Scientist: The target is a Rhodanobacteraceae phage tail assembly chaperone protein (E, or 41 or 14), possibly one domain of it: MIPGAILNLGGTEFTVPPINLRIDFDYKDAIAVLCEPEGNVDFRVYVEAASNVLFALVKRNYPDLTRDQFNDLIDLPMLRPIINGMLHISGYVGRPLEPAATGSASPSPEPASSDSSTPLLDGSPTTSSNV

The starting design is a 77-residue minibinder: SSKKVRYALRDIRESEEFFRDPAIKIPEPYAERWLESAYNLVMRVARGASGEEREELLRKYEEFKRLVRKKLEEQRQ

Predicted structure:
């Protein structure tokens, strides 16, 4: 069993590991949604992204869990705190300075590719303003 | 308050909800990583915030840190 946070989901304990490289690659768009600062994301879009990522994490230790079973285990009020914690544990929040290279994440502070002006936990961001 | 400050305060509050749940357990290295990432977020936002907002951010972070330490001590029992 891969080490992780131990959560009580639906009355059962689950060990939920952090995001690995496969999930980082396969869920890049969903993770980007979760890292958007300030709720620029529609609630339904957020819930879909968060549940998709969390289900992928739980399946790392529980490969036989079905999506229907998972959907019955998670209460909506718990979804955001749990996924926020997994993002912290996995290193998507509070990231150090972005490399300044030509991609210039935010030299001119905002843009596009990384942190937006205010980007924060984004993701890429979260760290845009590591000042 | 600015959007960044509101975001950071919300992040702390949601983090506290996680650690207050007695049914949740977390390995110490992951809790330490969380404290580090939360510190980085708070300090980045606080450097751009005005005095009272900065003081509130730092105070909330210290409260969160104490909650995490308490949680880790409870897990060792």
């Amino acid at each position: 069993m891969i080490p992780g946070a131990i959560l009580n989901l639906g009355g059962t304990e689950f060990t939920v590991p952090p995001i690995n490289l496969r999930i980082d690659f396969d869920y890049k768009d969903a993770i980007a949604v979760l890292c958007e600062p300030e709720g620029n994301v529609d609630f339904r879009v957020y819930v879909e992204a968060a549940s998709n990522v969390l289900f992928a994490l739980v399946k790392r230790n529980y490969p036989d869990l079905t999506r229907d079973q998972f959907n019955d285990l998670i209460d909506l009020p718990m979804l955001r705190p749990i996924i926020n914690g997994m993002l912290h544990i996995s290193g998507y929040v509070g990231r150090p300075l972005e490399p300044a290279a030509t991609g210039s994440a935010s030299p001119s502070p905002e843009p596009a590719s990384s942190d937006s002006s205010t980007p924060l936990l984004d993701g890429s961001p979260t760290t845009s303003s590591n000042v | 308050s600015s959007k960044k400050v509101r975001y950071a305060l919300r992040d702390i509050r949601e983090s506290e909800e996680f650690f207050r749940d007695p049914a949740i357990k977390i390995p110490e290295p992951y809790a330490e990583r969380w404290l580090e990432s939360a510190y980085n977020l708070v300090m980045r936002v606080a450097r751009g915030a005005s005095g009272e907002e900065r003081e509130e951010l730092l105070r909330k972070y210290e409260e969160f840190k104490r909650l995490v330490r308490k949680k880790l001590e409870e897990q060792r029992q």

Where do they meet?

Colleague: The binder's first helix lies against target R80, N84 and H88. A loop follows the target strand around I6, and the second helix reaches from target G4 and I89 to G94. None of these binders has been made or assayed; structures and outcomes alike are predictions.

Scientist: Each step mutates the running best. What do R6E, E14L and R33W do?

Colleague: They are predicted to weaken binding greatly. Binder R6 has no stable contact, E14 forms a salt bridge with target R80, and R33 rests on target I89. The variant cannot be placed reliably, so no one mutation can be blamed.

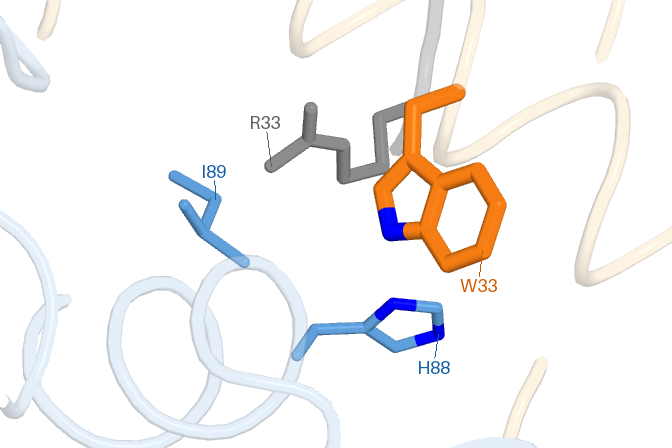
R33W near target H88 and I89, with the old side chain gray, the new orange and target residues blue. Only one of the repeated predictions is pictured each time, with dashes for its possible hydrogen bonds; the text goes by what most predictions agree on, which may be fewer bonds.

Scientist: What about P27M, in the loop?

Colleague: It is a poorer predicted binder. Proline sits against target G4, whereas methionine only grazes P3 and G4, and the binder shifts. A compact ring may fit better against glycine's exposed backbone.

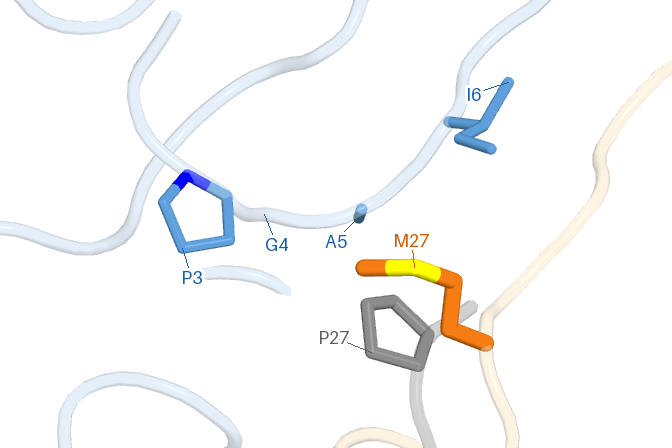
P27M beside target P3, G4, A5 and I6.

Scientist: And S37F, in the second helix?

Colleague: That is predicted to be strongly deleterious. Serine's hydrogen bond to target H88 gives way to glancing contact with H88 and V93. The binder moves and, despite some new contacts, loses the links from its D11 to target N84 and its E14 to target R80. The ring is probably too bulky.

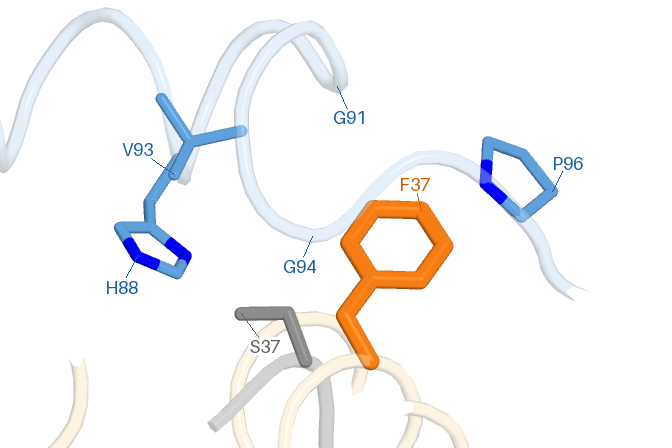
S37F among target H88, G91, V93 and G94.

Scientist: How does P27K fare?

Colleague: It badly underperforms in silico. Lysine loses the packing on target G4 and merely brushes P3. Like methionine, it is long and flexible, and may leave the loop less well shaped.

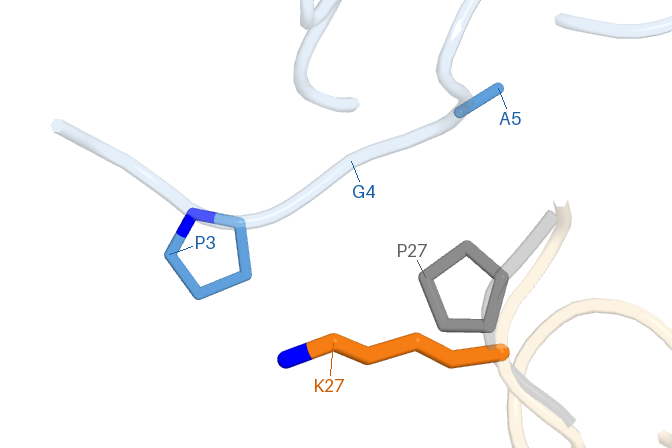
P27K beside target P3, G4 and A5.

Scientist: R10Q, in the first helix?

Colleague: It is predicted to be neutral and is not kept. Glutamine removes a positive charge near target R80 but finds no lasting partner, suggesting that the repulsion costs little.

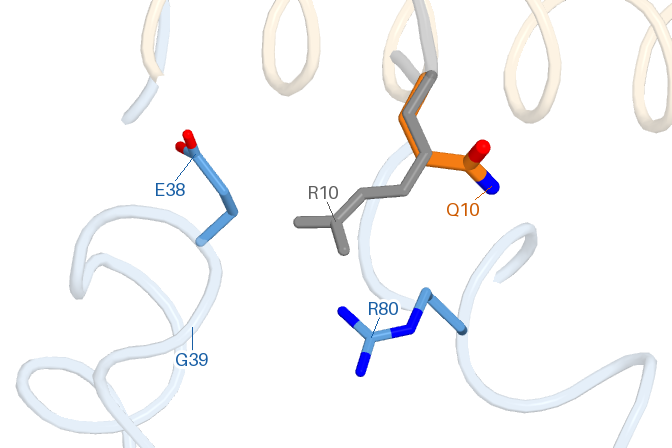
R10Q near target E38, G39 and R80.

Scientist: What does I26L do in the loop?

Colleague: Predicted binding is about the same. Leucine retains contact with target I89 and adds A5, but the two similar hydrophobic residues seem interchangeable. Isoleucine stays.

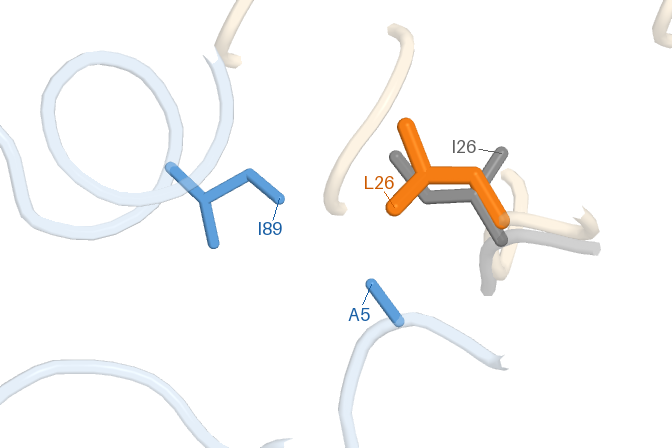
I26L with target A5 and I89.

Scientist: And E14R, A23I and I26E together?

Colleague: They are predicted to diminish binding sharply. In a shifted pose, binder R14 pairs with target E38 but lies near the positive R80. Binder I23 trades alanine's packing on target N8 for a backbone hydrogen bond and touches M78, P81 and I82. Binder E26 meets target I6 instead of I89, and binder P27 leaves target G4. Poorly placed charges may outweigh the gains, though no mutation is isolated.

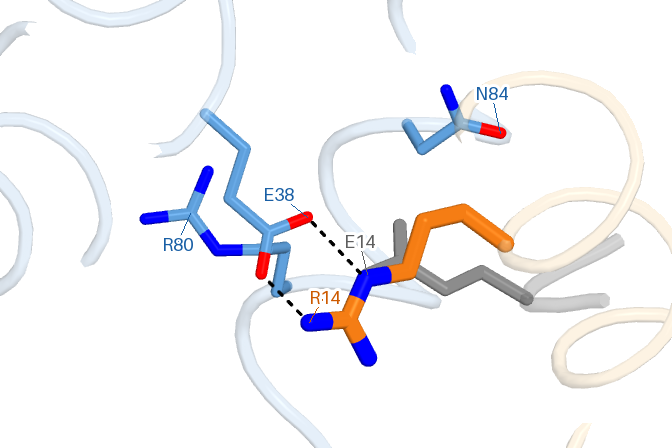
E14R with target E38, R80 and N84.

Scientist: What about E14D?

Colleague: It is predicted to strengthen binding and becomes the running best. The shorter side chain gives up the salt bridge to target R80 and lies against R80 and N84. As the binder resettles, its S15 hydrogen-bonds to target N84 and its F18 reaches target I82. The benefit may come through these neighbors.

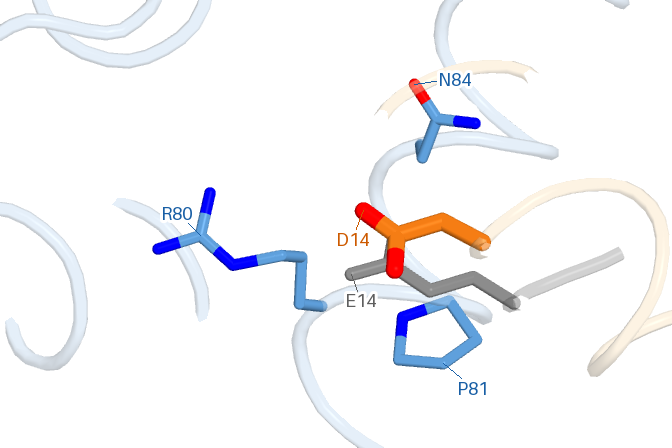
E14D beside target R80, P81 and N84.

Scientist: D21N, in the loop?

Colleague: This outperforms the running best in silico and is carried forward. Aspartate has no regular partner, and asparagine only skims target M78. However, binder A23 gains a backbone hydrogen bond with target N8, and binder W34 a hydrogen bond to target H88, while binder F18 leaves target L7. Removing the charge may help the loop settle.

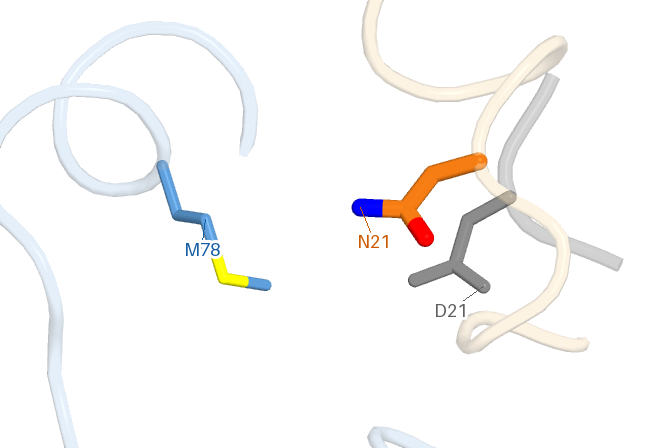
D21N near target M78.

Scientist: What happens with Y30F, W34H and R44Q, all in the second helix?

Colleague: Together they are predicted to boost binding, and all are kept. Binder F30 holds tyrosine's contacts with target G4, P18 and I89 and adds P3, a largely nonpolar patch that plausibly suits a ring without a hydroxyl. Binder H34 stays on target G85 and H88 but loses I89 and the hydrogen bond to H88. Where arginine grazes target G94 and R95, binder Q44 bonds to the R95 backbone and touches L97. The pose adjusts, bringing binder F18 onto target G85 and I89 as binder I26 leaves I89. This step alone cannot assign credit.

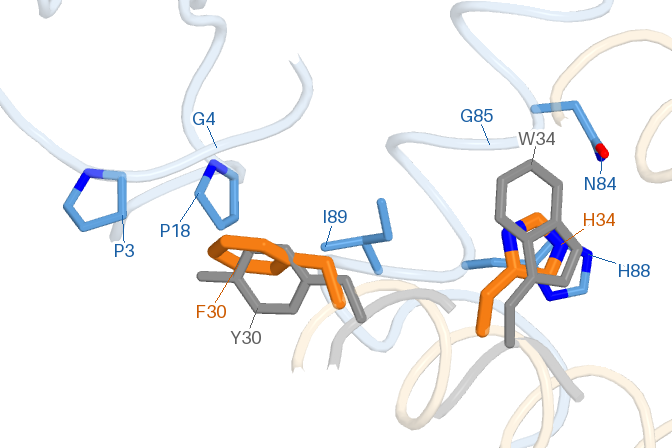
Y30F and W34H with target P3, G4, P18, G85, H88 and I89.

Scientist: And the reversal Q44R alone?

Colleague: The prediction is neutral, so glutamine stays. Arginine exchanges the contacts with target R95 and L97 for V131. This suggests that the previous gain comes mainly from binder position 30, 34 or both.

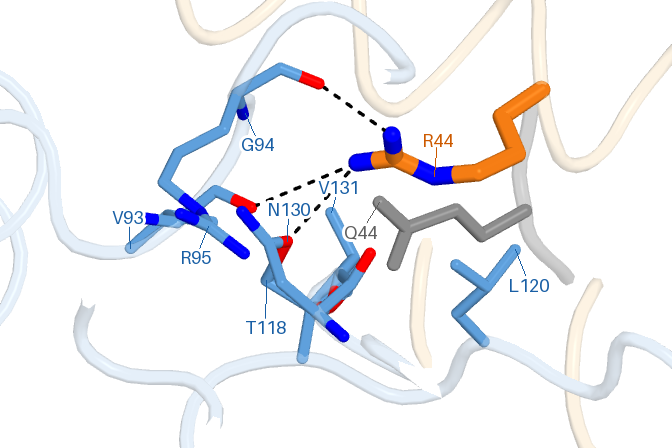
Q44R with target G94, R95 and V131.

Scientist: What of D14N, S15P and F18L, in the first helix?

Colleague: The result is a far poorer predicted binder, with no dependable pose. Beforehand, binder D14 touches target R80 and N84, S15 bonds to target N84, and F18 covers target P81, I82, G85 and I89. Proline removes a hydroxyl and may distort the helix, and leucine offers less surface, but the effects cannot be separated.

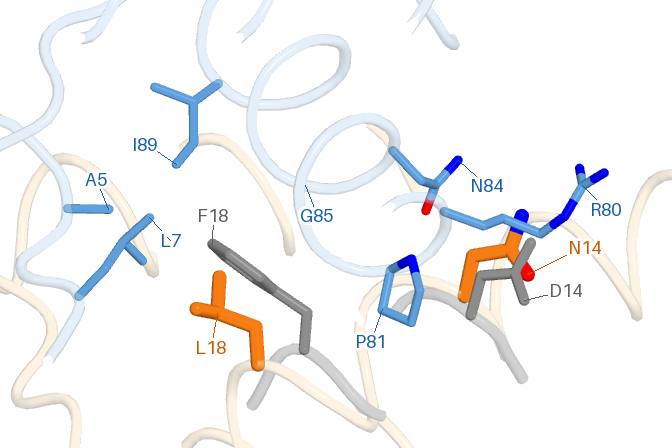
F18L and D14N, overlaid on the earlier pose, near target R80, P81, N84, G85 and I89.

Scientist: How about H34Q?

Colleague: It is predicted to weaken binding severely. Histidine lies on target G85 and H88; glutamine lies on H88 and I89, and binder F18 loses its contact with target I89. A flat ring, whether histidine or tryptophan, may cover the glycine better.

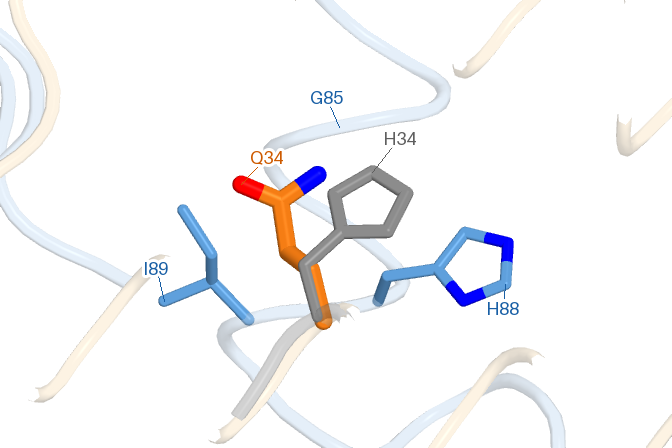
H34Q against target G85, H88 and I89.

Scientist: D14I?

Colleague: It performs about equally in silico and is not adopted. Isoleucine keeps target R80 and N84 and adds P81, while binder Q44 gains a bond to the target G94 backbone. A negative charge appears unnecessary here, despite the nearby arginine.

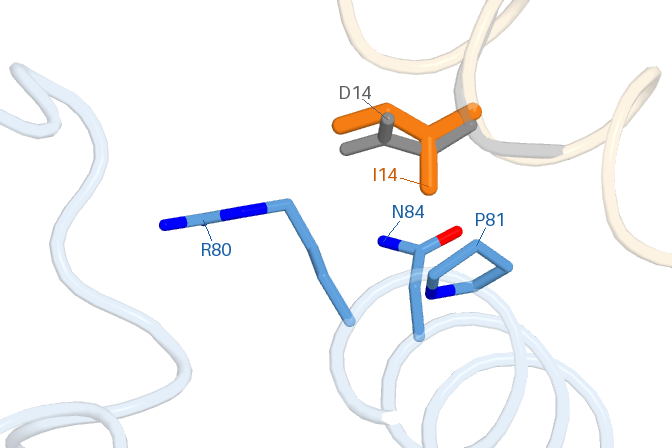
D14I beside target R80, P81 and N84.

Scientist: And E17I, a turn further along?

Colleague: It is also predicted to be neutral, so glutamate remains. Both residues touch target P81, and isoleucine adds M78. The pose changes, bringing binder L41 onto target V93 but breaking the bonds from binder N40 and Q44 to the target backbone at G94 and R95. Gains and losses may cancel.

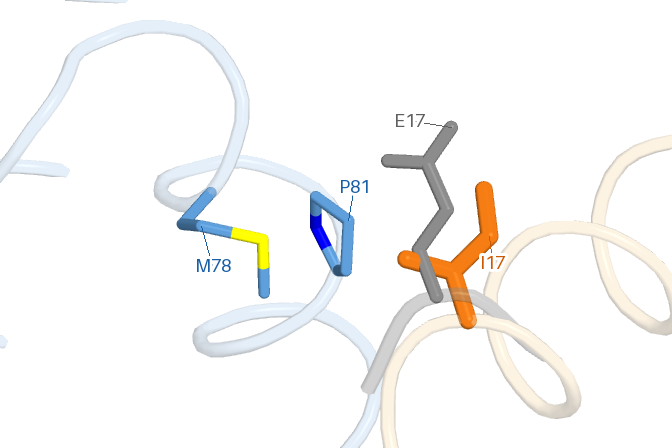
E17I near target M78 and P81.

Scientist: What does D11N do in that helix?

Colleague: Predicted binding hardly changes, and aspartate is retained. Asparagine preserves the hydrogen bonds to target N84 and H88 and adds a backbone one to N84. Hydrogen bonding seems to matter more than charge.

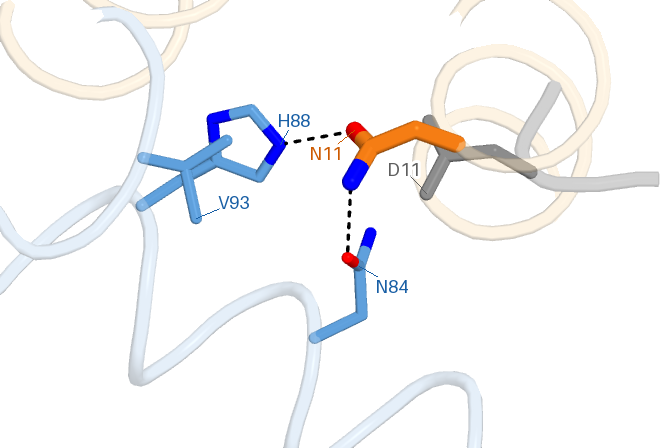
D11N with target N84, H88 and V93.

Scientist: A23P, P27N and F30H?

Colleague: That combination is predicted to be highly deleterious, and no trustworthy pose emerges. Binder A23 normally pairs its backbone with target N8, and proline has no amide hydrogen to offer. The other mutations put polar groups where binder P27 and F30 cover the patch around target G4. Any of them could contribute.

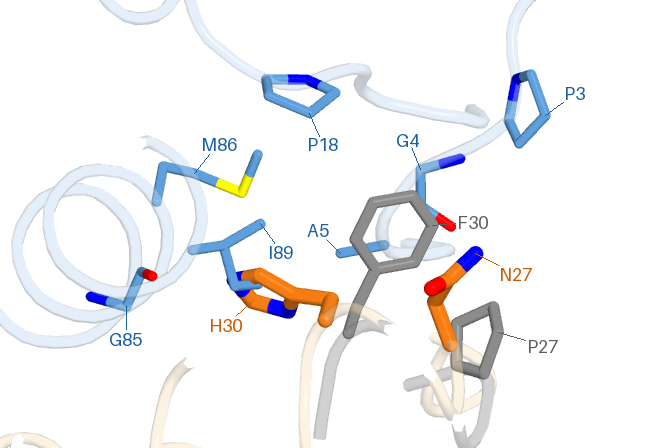
F30H and P27N, overlaid on the earlier pose, near target P3, G4, P18 and I89.

Scientist: What about E17D, S37I and L41Y?

Colleague: The variant underperforms in silico. Binder D17 still touches target P81, and Y41 rests on target V93 and G94, which leucine only brushes. Binder I37 contacts target H88, G91 and V93 but lacks serine's hydrogen bonds to H88 and the V93 backbone. The binder shifts, and its N40 and Q44 lose their bonds to the target backbone. The added packing apparently cannot replace these polar links, though no mutation is isolated.

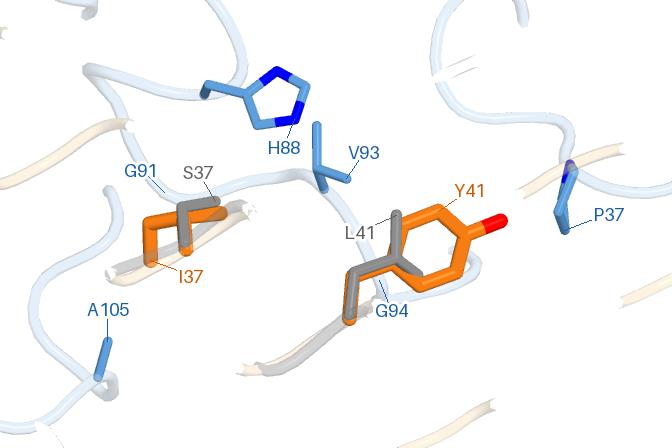
S37I and L41Y near target H88, G91, V93 and G94, with the old binder overlaid on the new pose.

Scientist: Which design is best overall?

Colleague: The one carrying E14D, D21N, Y30F, W34H and R44Q, a far better predicted binder than the start, with a confidently modelled interface: SSKKVRYALRDIRDSEEFFRNPAIKIPEPFAERHLESAYNLVMQVARGASGEEREELLRKYEEFKRLVRKKLEEQRQ

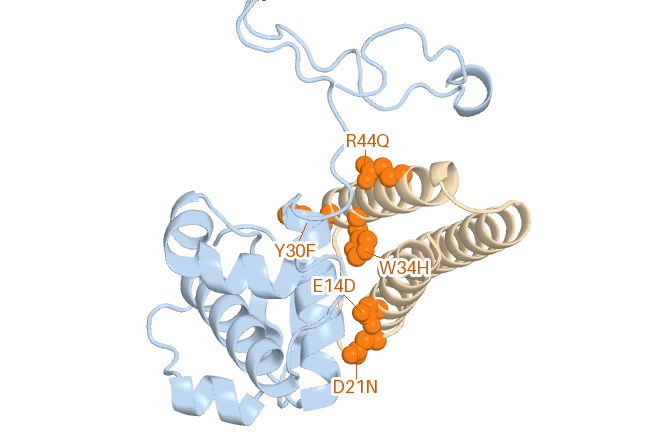
The final complex, with the target pale blue, the binder pale orange and side chains that differ from the start as orange spheres.

Scientist: So what does this target want from a binder?

Colleague: The predictions favor rings over its glycine-containing surfaces: binder P27 and F30 around target G4, and binder F18 and H34 around target G85. They favor small hydrogen-bonding residues at binder 11, 15 and 37, facing target N84 and H88, and a loop with neutral N21 whose backbone at 23 and 25 pairs with target N8 and I6.

Binder position 14 does better with aspartate than glutamate and also accepts isoleucine, so a salt bridge to target R80 looks dispensable. Binder positions 10, 17 and 44 tolerate the single changes tried, and 26 accepts leucine. The predictions argue against long, flexible side chains at binder 27, glutamine at 34 and bulk at 37. Less certainly, because the mutations come in groups, they disfavor proline at 15 or 23, a positive charge at 14 and a negative one at 26.